The target is a glycerophosphodiester phosphodiesterase from Thermodesulfobacteriota.

Target sequence: MNIDRFPTPLFIAHRGYSSRYPENTLAAFNAAIDAGARMIELDVNLSRDRQMVVIHDETVDRTTSGTGRVAEHTLSQLSRLDAGSWFDPQFCRETLPTLAQVLDAVKGQVMVNIEIKPEAYESHGPPDAVERQVLDLVCKKQMLDDVLVSSFEWQVLDNLRTLAPGIALGLLSDLPVDRSLLYWYQRIRGFSWHPDYRVLTRPQVDALHDVGARVFPYAVDGRMDTGGMLAMGVDGLIVDDPRQMTA

Starting minibinder sequence: MKFWTKGEKKAAAEILSKAFQAVGDAEVALAIEHDASGDPEEKAELQRQIDEAQKMKRKLRKLLHEARA

The two are predicted to dock like this:
């Protein structure tokens, strides 16, 4: 994976430059690149017509002009929504991008952490399951070495490992390290562990380092104790303001 | 949990975290048994139990996020 070519700690732009631009939009991703970010993070869900849409919440209400569940809207309906004005009126032309649109916009400029939302996971394993769609798209765009796929739904990562031996996979969690995390990390042959920074302790960093994992904490509220996390020896930070990355 | 105090939400989050961990331990035990089995009927039943454990973990995670909000 090309991530190994960059010095640690790695600063990952959480939903793009989301402290100053509307999250999960092309504006936020382009601003992260302009700020010198080496990796962006984004969230993927499926529309009613099974298209990959970049959005964090299972509903559109918080970050768009619309209401209701992502999975109950077609891509055409989602593409008409204003995805920027909730943040600031100057972004009124921003829309919800597809994953393909984001990858086209950033290819060759930045690495991408693609988070598959649990709501997109389908346990019955249809042939167009979200993990197959993500893999097919990444392969089509020749970006396999430029992506890290993460999820709170570890079964989707295990499915991806079966489909693609070489893809980098990140296990997300919001609980302290336990036997389940260590088992799934090793079974999946993960690249990284993405904990909620609020549960992270030095012994947990050491436990995941002992099994070869990189540790990339995130913050739900965008307020990470970056100094404290770095002092624990984490390998990167998922942060809303990528300008801290240029130091 | 809309009308709960912050203290009640914190206590609920601790209980939910322990429940999530316990279900996760059960899921791992089932996955190990599933992988070791050579009997297709036994594997199918173990897979059903794994699916139920994963479904419960998804429900518990949603409740945990609400309690921490």
């Amino acid at each position: 994976m090309n991530i190994d070519r960059f010095p640690t700690p790695l600063f990952i732009a959480h939903r793009g430059y989301s402290s100053r631009y509307p999250e999960n939009t092309l504006a936020a991703f382009n601003a992260a690149i302009d700020a010198g970010a080496r990796m962006i993070e984004l969230d993927v869900n499926l529309s009613r017509d099974r298209q990959m849409v970049v959005i964090h919440d299972e509903t559109v209400d918080r970050t768009t002009s619309g209401t209701g569940r992502v999975a109950e809207h077609t891509l055409s309906q989602l593409s008409r929504l204003d995805a920027g004005s909730w943040f600031d009126p100057q972004f009124c032309r921003e829309t919800l991008p597809t994953l393909a649109q984001v990858l086209d916009a950033v290819k060759g400029q930045v690495m991408v952490n693609i988070e598959i939302k649990p709501e997109a996971y389908e346990s019955h394993g249809p042939p167009d399951a979200v993990e197959r769609q993500v893999l097919d798209l990444v392969c089509k765009k020749q970006m396999l070495d430029d992506v890290l796929v993460s999820s709170f739904e570890w079964q989707v990562l295990d499915n991806l490992r079966t489909l693609a031996p070489g893809i980098a996979l990140g296990l997300l969690s919001d609980l302290p390290v336990d036997r389940s995390l260590l088992y799934w990390y090793q079974r999946i042959r993960g690249f990284s562990w993405h904990p909620d920074y609020r549960v992270l302790t030095r012994p947990q960093v050491d436990a995941l380092h002992d099994v070869g994992a990189r540790v990339f904490p995130y913050a739900v509220d965008g307020r990470m104790d970056t100094g404290g996390m770095l002092a624990m020896g984490v390998d990167g930070l998922i942060v809303d303001d990528p300008r801290q990355m240029t130091a | 949990m809309k009308f709960w105090t912050k203290g009640e939400k914190k206590a609920a989050a601790e209980i939910l975290s322990k429940a999530f961990q316990a279900v996760g331990d059960a899921e791992v035990a089932l996955a190990i048994e599933h992988d070791a089995s050579g009997d297709p009927e036994e594997k199918a039943e173990l897979q059903r139990q794994i699916d139920e454990a994963q479904k419960m973990k998804r429900k518990l995670r949603k409740l945990l996020h609400e309690a921490r909000a």

However plausible they seem, the structures and binding effects described here are computed, not measured.

## Mutant 1: Arg61→Lys/Leu64→Met

On the binder's second helix, Arg61 rests against target Phe152 and hydrogen-bonds to its backbone, while Leu64 contacts target Leu175. The predicted binding call for Arg61→Lys/Leu64→Met is a loss, so the starting design remains the running best.

Lys61 forms a salt bridge with target Asp174, and Met64 still meets Leu175. However, the Phe152 contacts disappear, as does binder Arg68's hydrogen bond to the Asp174 backbone. These losses may outweigh the new bridge.

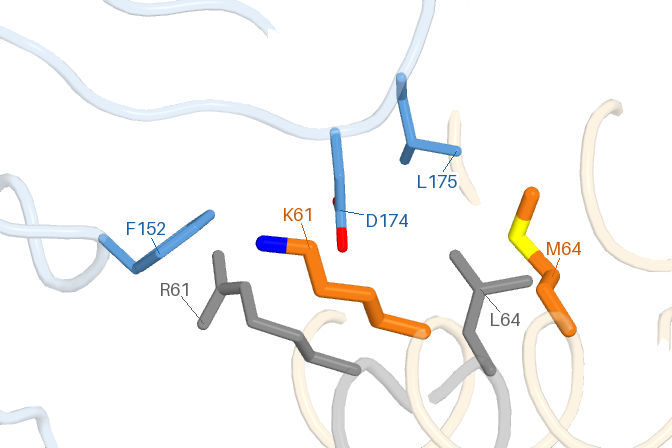
Arg61→Lys/Leu64→Met near target Phe152, Asp174 and Leu175, with old side chains gray, new ones orange and target residues blue. The close-ups each come from a single predicted structure, whose polar contacts are dashed; the text counts only contacts that most of the models share.

## Mutant 2: Gln54→Glu

Gln54, also on the binder's second helix, hydrogen-bonds to target Gln155. Put simply, Gln54→Glu is expected to make this binder stick less tightly.

Glutamate still lies against Gln155, but it loses the hydrogen bond and brings negative charge near target Glu153. Both effects probably contribute.

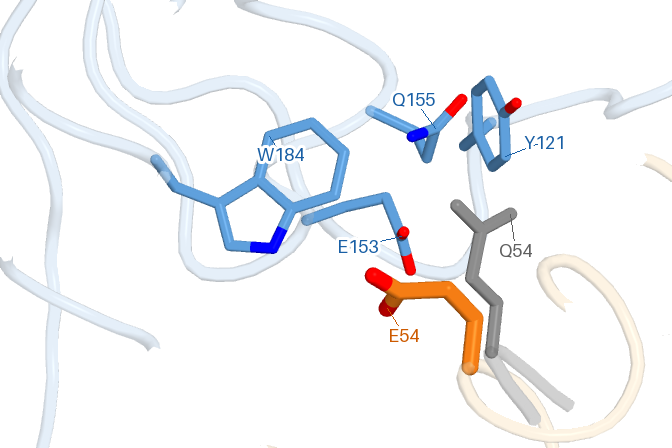
Gln54→Glu among target Tyr121, Glu153, Gln155 and Trp184.

## Mutant 3: Gln21→Asn/Asp35→Glu

On the binder's first helix, Gln21 grazes target Asp178, and Asp35 forms a salt bridge with target Arg187. Computationally, the binder carrying Gln21→Asn/Asp35→Glu binds unfavorably compared with the running best.

Both new residues keep their predecessors' contacts, leaving the loss unexplained.

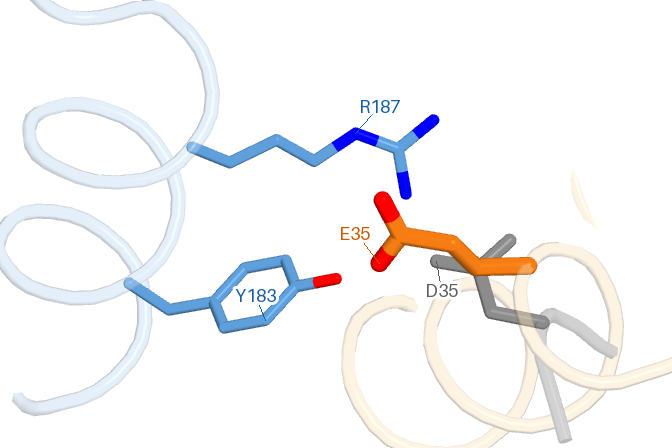
Asp35→Glu beside target Tyr183 and Arg187.

## Mutant 4: Val28→Lys

Val28, on the binder's first helix, nestles against target Ser180 and Tyr183. With Val28→Lys in place, predicted binding is far weaker than for the running best.

No reliable bound structure emerges. A long, charged side chain plausibly fits poorly where compact, nonpolar valine meets the target helix.

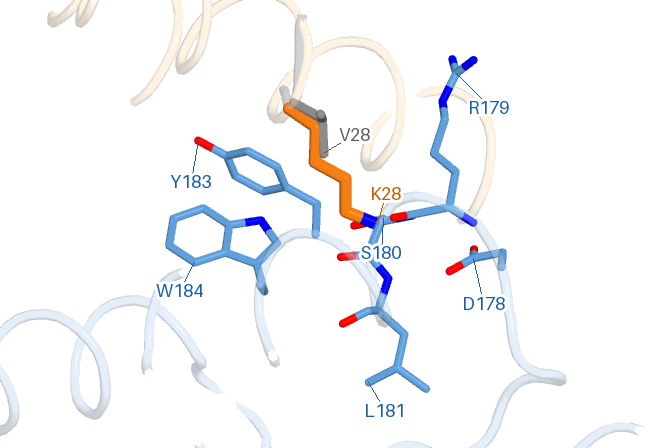
Val28→Lys overlaid on the earlier design's pose, near target Ser180, Tyr183 and Trp184.

## Mutant 5: Gln54→Lys

This edit puts a positive charge in place of binder Gln54, the hydrogen-bond partner of target Gln155. The computed binding call for Gln54→Lys is a loss.

Lysine only brushes target Glu153, Gln155 and Trp184. Since either charge fares worse here, the missing hydrogen bond is a likelier common cause than repulsion.

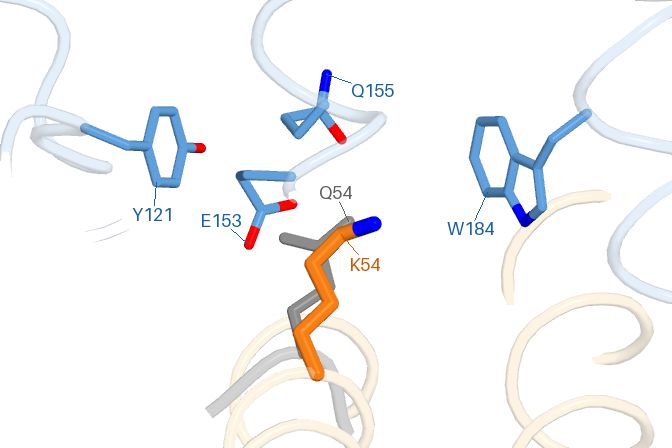
Gln54→Lys among target Tyr121, Glu153, Gln155 and Trp184.

## Mutant 6: Gln21→Asn/Asp35→Trp

Binder Gln21 lightly touches target Asp178, while binder Asp35 pairs with target Arg187. In short, Gln21→Asn/Asp35→Trp is predicted to make the binder hold on far less tightly.

The mutant cannot be placed on the target with confidence. It differs from mutant 3 only at position 35, so the larger loss points to tryptophan, probably because it adds bulk and cannot form the salt bridge.

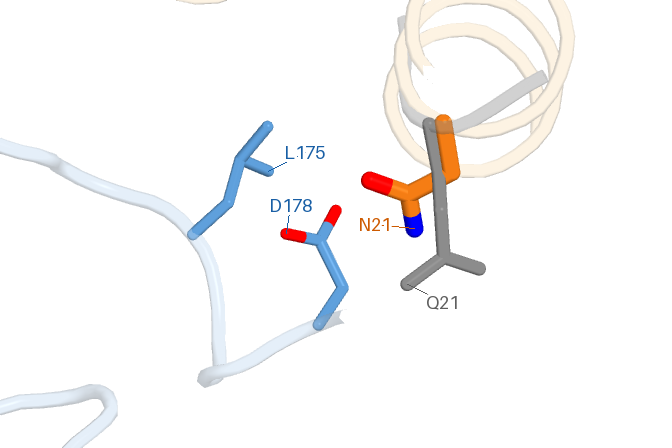
Gln21→Asn overlaid on the earlier design's pose, near target Leu175 and Asp178.

## Mutant 7: Gln21→Lys/Gln54→Glu

These edits replace two binder glutamines, Gln21 skimming target Asp178 and Gln54 hydrogen-bonding to target Gln155. Computationally, the binder carrying Gln21→Lys/Gln54→Glu binds less favorably than the running best.

Lys21 settles against Asp178, but Glu54 again lacks the hydrogen bond and sits near negatively charged target Glu153. Any benefit from the lysine appears too small to compensate.

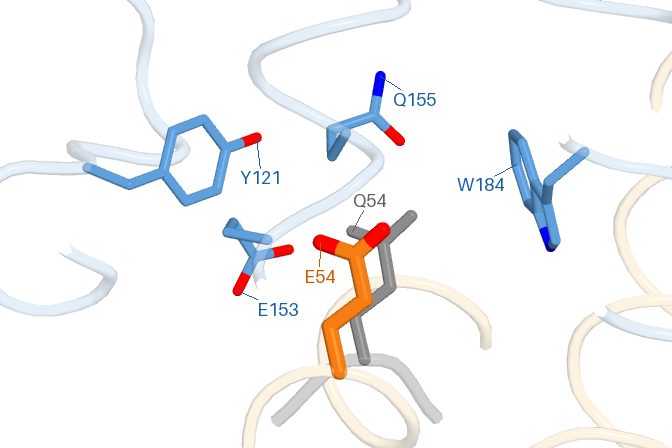
Gln54→Glu with target Tyr121, Glu153, Gln155 and Trp184.

## Mutant 8: Phe20→Tyr/His65→Arg

Phe20, on the binder's first helix, leans on target Leu175, and His65, on the second, hydrogen-bonds to target Asp174. With Phe20→Tyr/His65→Arg in place, modelled binding is stronger than for the running best, and both edits are carried forward.

Tyr20 keeps the Leu175 contact, while Arg65 gives up the hydrogen bond and only grazes target Glu119 and Asp174. Positive charge may suit these acidic neighbors, but neither edit can be credited alone.

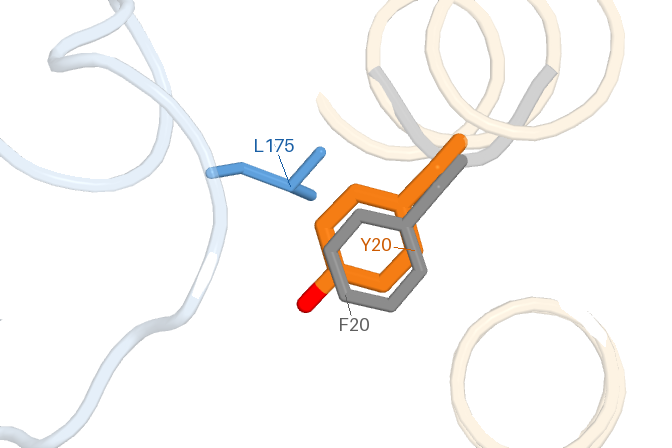
Phe20→Tyr beside target Leu175.

## Mutant 9: Val28→Phe

An aromatic residue now replaces binder Val28, which sits against target Ser180 and Tyr183. The predicted binding call for Val28→Phe is a large loss.

As with lysine, there is no trustworthy bound structure. Phenylalanine is uncharged, so the shared problem is probably size: this site seems to have little room to spare.

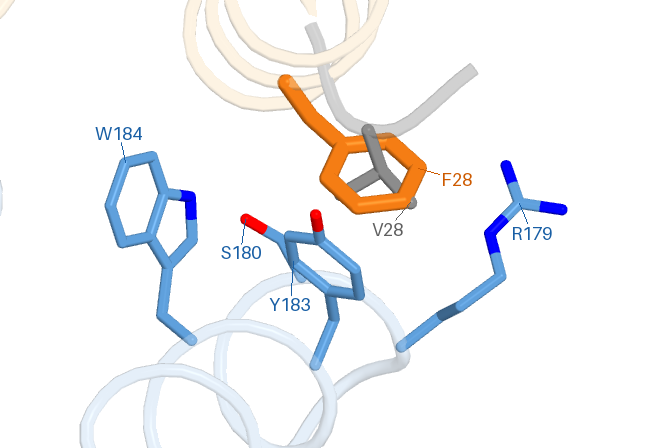
Val28→Phe overlaid on the earlier design's pose, near target Arg179, Ser180, Tyr183 and Trp184.

## Mutant 10: Glu27→Ser/Asp35→Ile

On the binder's first helix, Glu27 lies against target Trp184 and hydrogen-bonds to it, while Asp35 bridges to target Arg187. Put simply, Glu27→Ser/Asp35→Ile is expected to loosen the binder's hold greatly.

The complex is too uncertain to reveal new contacts. Serine probably lacks glutamate's reach, and isoleucine cannot form a salt bridge, so either edit or both could be responsible.

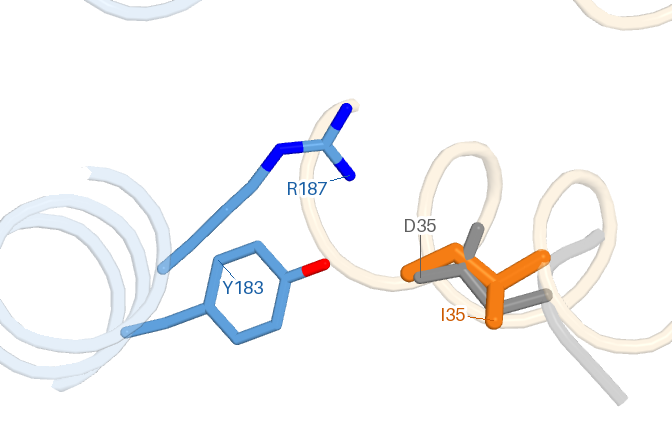
Asp35→Ile overlaid on the earlier design's pose, near target Tyr183 and Arg187.

## Mutant 11: Ala31→Ile

Ala31, on the binder's first helix, contacts target Tyr183. Computationally, the binder carrying Ala31→Ile binds far more favorably than the running best, and it takes over that role.

Ile31 reaches target Trp184. Elsewhere, binder Asp25 gains a salt bridge with target Arg179, and binder Arg61 settles against target Asp174. The larger, branched side chain probably fills space that alanine leaves empty beside the aromatic rings, burying more nonpolar surface.

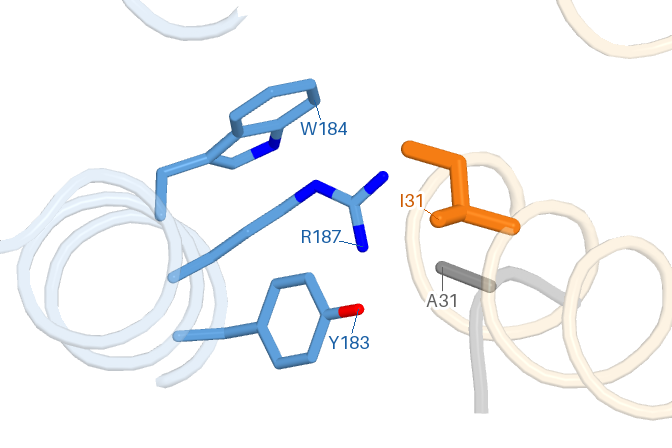
Ala31→Ile beside target Tyr183, Trp184 and Arg187.

## Mutant 12: Gly24→Gln

Gly24, on the binder's first helix, makes only glancing contact with target Ser180. With Gly24→Gln in place, predicted binding is about the same as for the running best, and the edit is not kept.

Gln24 fits against target Trp154 and Ser180, and binder Arg68 gains a backbone hydrogen bond with target Arg198. Meanwhile, binder Asp25 trades its salt bridge for a hydrogen bond to Ser180, close to like-charged target Asp178, and binder Leu64 leaves target Leu175. Gains and losses seem to cancel.

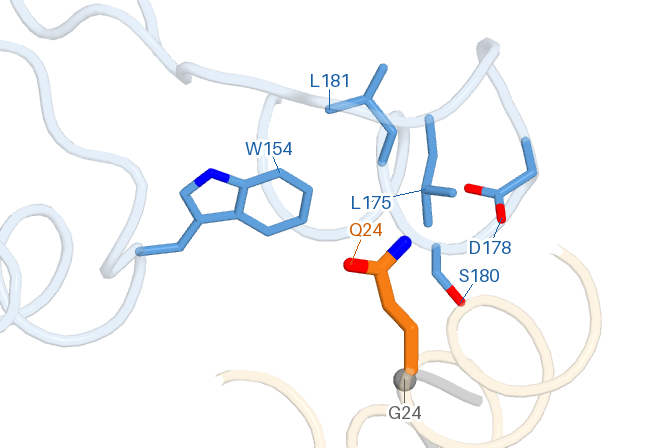
Gly24→Gln among target Trp154, Leu175, Asp178, Ser180 and Leu181.

## Mutant 13: Asp51→Glu/Lys62→Ala

On the binder's second helix, Asp51 has no lasting target contact, and Lys62 just reaches target Glu58. The computed binding call for Asp51→Glu/Lys62→Ala is essentially no change, so the running best stands.

Glu51 brushes target Ser123, and Ala62 has no steady partner. Both positions appear peripheral.

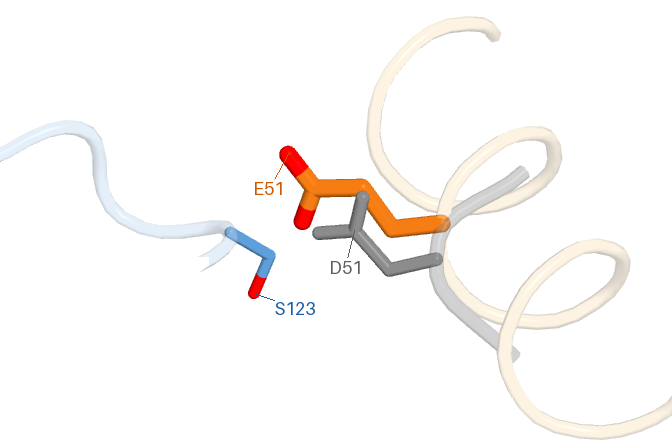
Asp51→Glu near target Ser123.

## Mutant 14: Gln54→Leu/Arg61→His

Binder Gln54 hydrogen-bonds to target Gln155, while binder Arg61 lies against target Phe152 and Asp174, forming a salt bridge with the latter. In short, Gln54→Leu/Arg61→His is predicted to make the binder stick less tightly.

Leu54 meets target Tyr121 and Glu153 instead. His61 keeps both neighbors but has a hydrogen bond in place of the salt bridge, and binder Glu27 loses its packing against target Trp184. Weakened polar pairing at either edited position may explain the result.

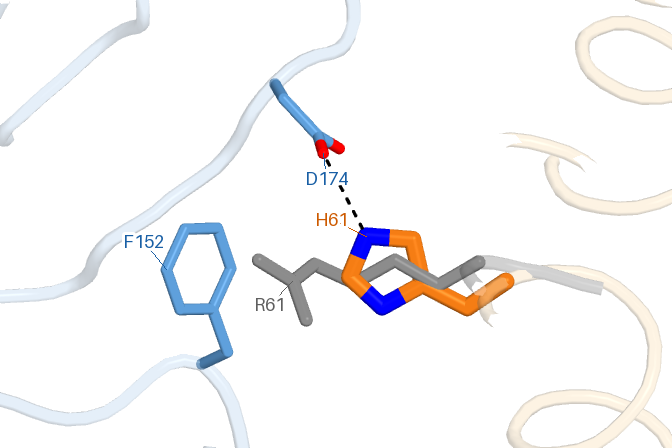
Arg61→His beside target Phe152 and Asp174.

## Mutant 15: Ser17→Ala/Tyr20→Leu

On the binder's first helix, Ser17 skims target Leu175, and Tyr20 rests against it. With Ser17→Ala/Tyr20→Leu in place, modelled binding is stronger than for the running best, and both edits are kept.

Ala17 and Leu20 retain those contacts. Binder Ile31 adds target Tyr183, and binder Arg65 gains contact with target Phe152 and a salt bridge to target Asp174, although binder Leu64 leaves Leu175. Alanine and leucine both favor helices and suit a nonpolar neighbor, so together they may seat the binder better.

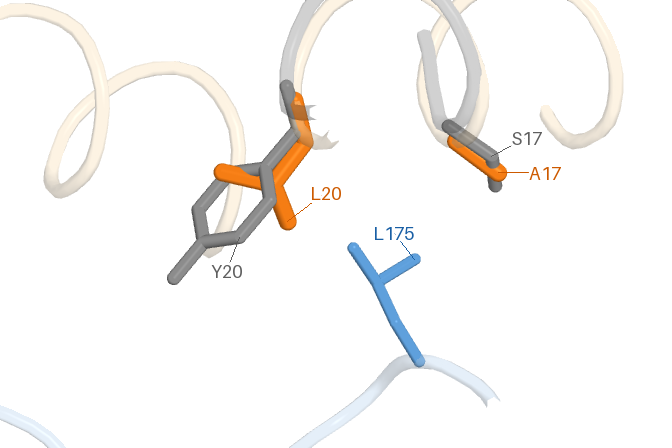
Ser17→Ala/Tyr20→Leu beside target Leu175.

## The final design

Mutant 15 is the best overall, with predicted binding far better than the starting design's. It carries Ser17→Ala/Phe20→Leu/Ala31→Ile/His65→Arg, and its interface is modelled with confidence.

Final sequence: MKFWTKGEKKAAAEILAKALQAVGDAEVALIIEHDASGDPEEKAELQRQIDEAQKMKRKLRKLLREARA

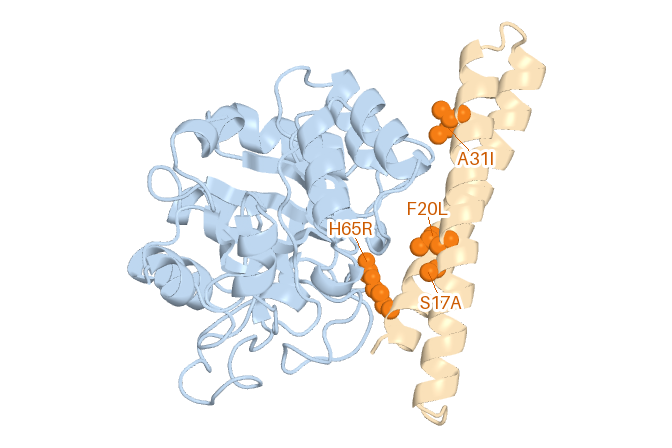
The final complex, with the target pale blue, the binder pale orange and side chains that differ from the start as orange spheres.

On the binder's first helix, the predictions favor aliphatic side chains of well-matched size: Leu20 against target Leu175, and Val28, Ile31 and Ile32 over the patch formed by target Tyr183 and Trp184. Position 31 benefits from isoleucine's extra bulk, whereas position 28 appears to need a compact residue. Alongside them, acidic binder residues Glu27 and Asp35 meet target Trp184 and Arg187, respectively.

On the second helix, the predictions favor neutral Gln54 hydrogen-bonding to target Gln155, and arginines at binder positions 58, 61, 65 and 68 facing the largely acidic surface around target Phe152, Glu153 and Asp174. Support for binder Ile32, Arg58 and Arg68 comes from modelled contacts alone. The predictions argue against long or bulky residues at binder position 28 and either charge at 54. Less certainly, because those edits come in pairs, they also discourage replacing binder Glu27, Asp35 or Arg61.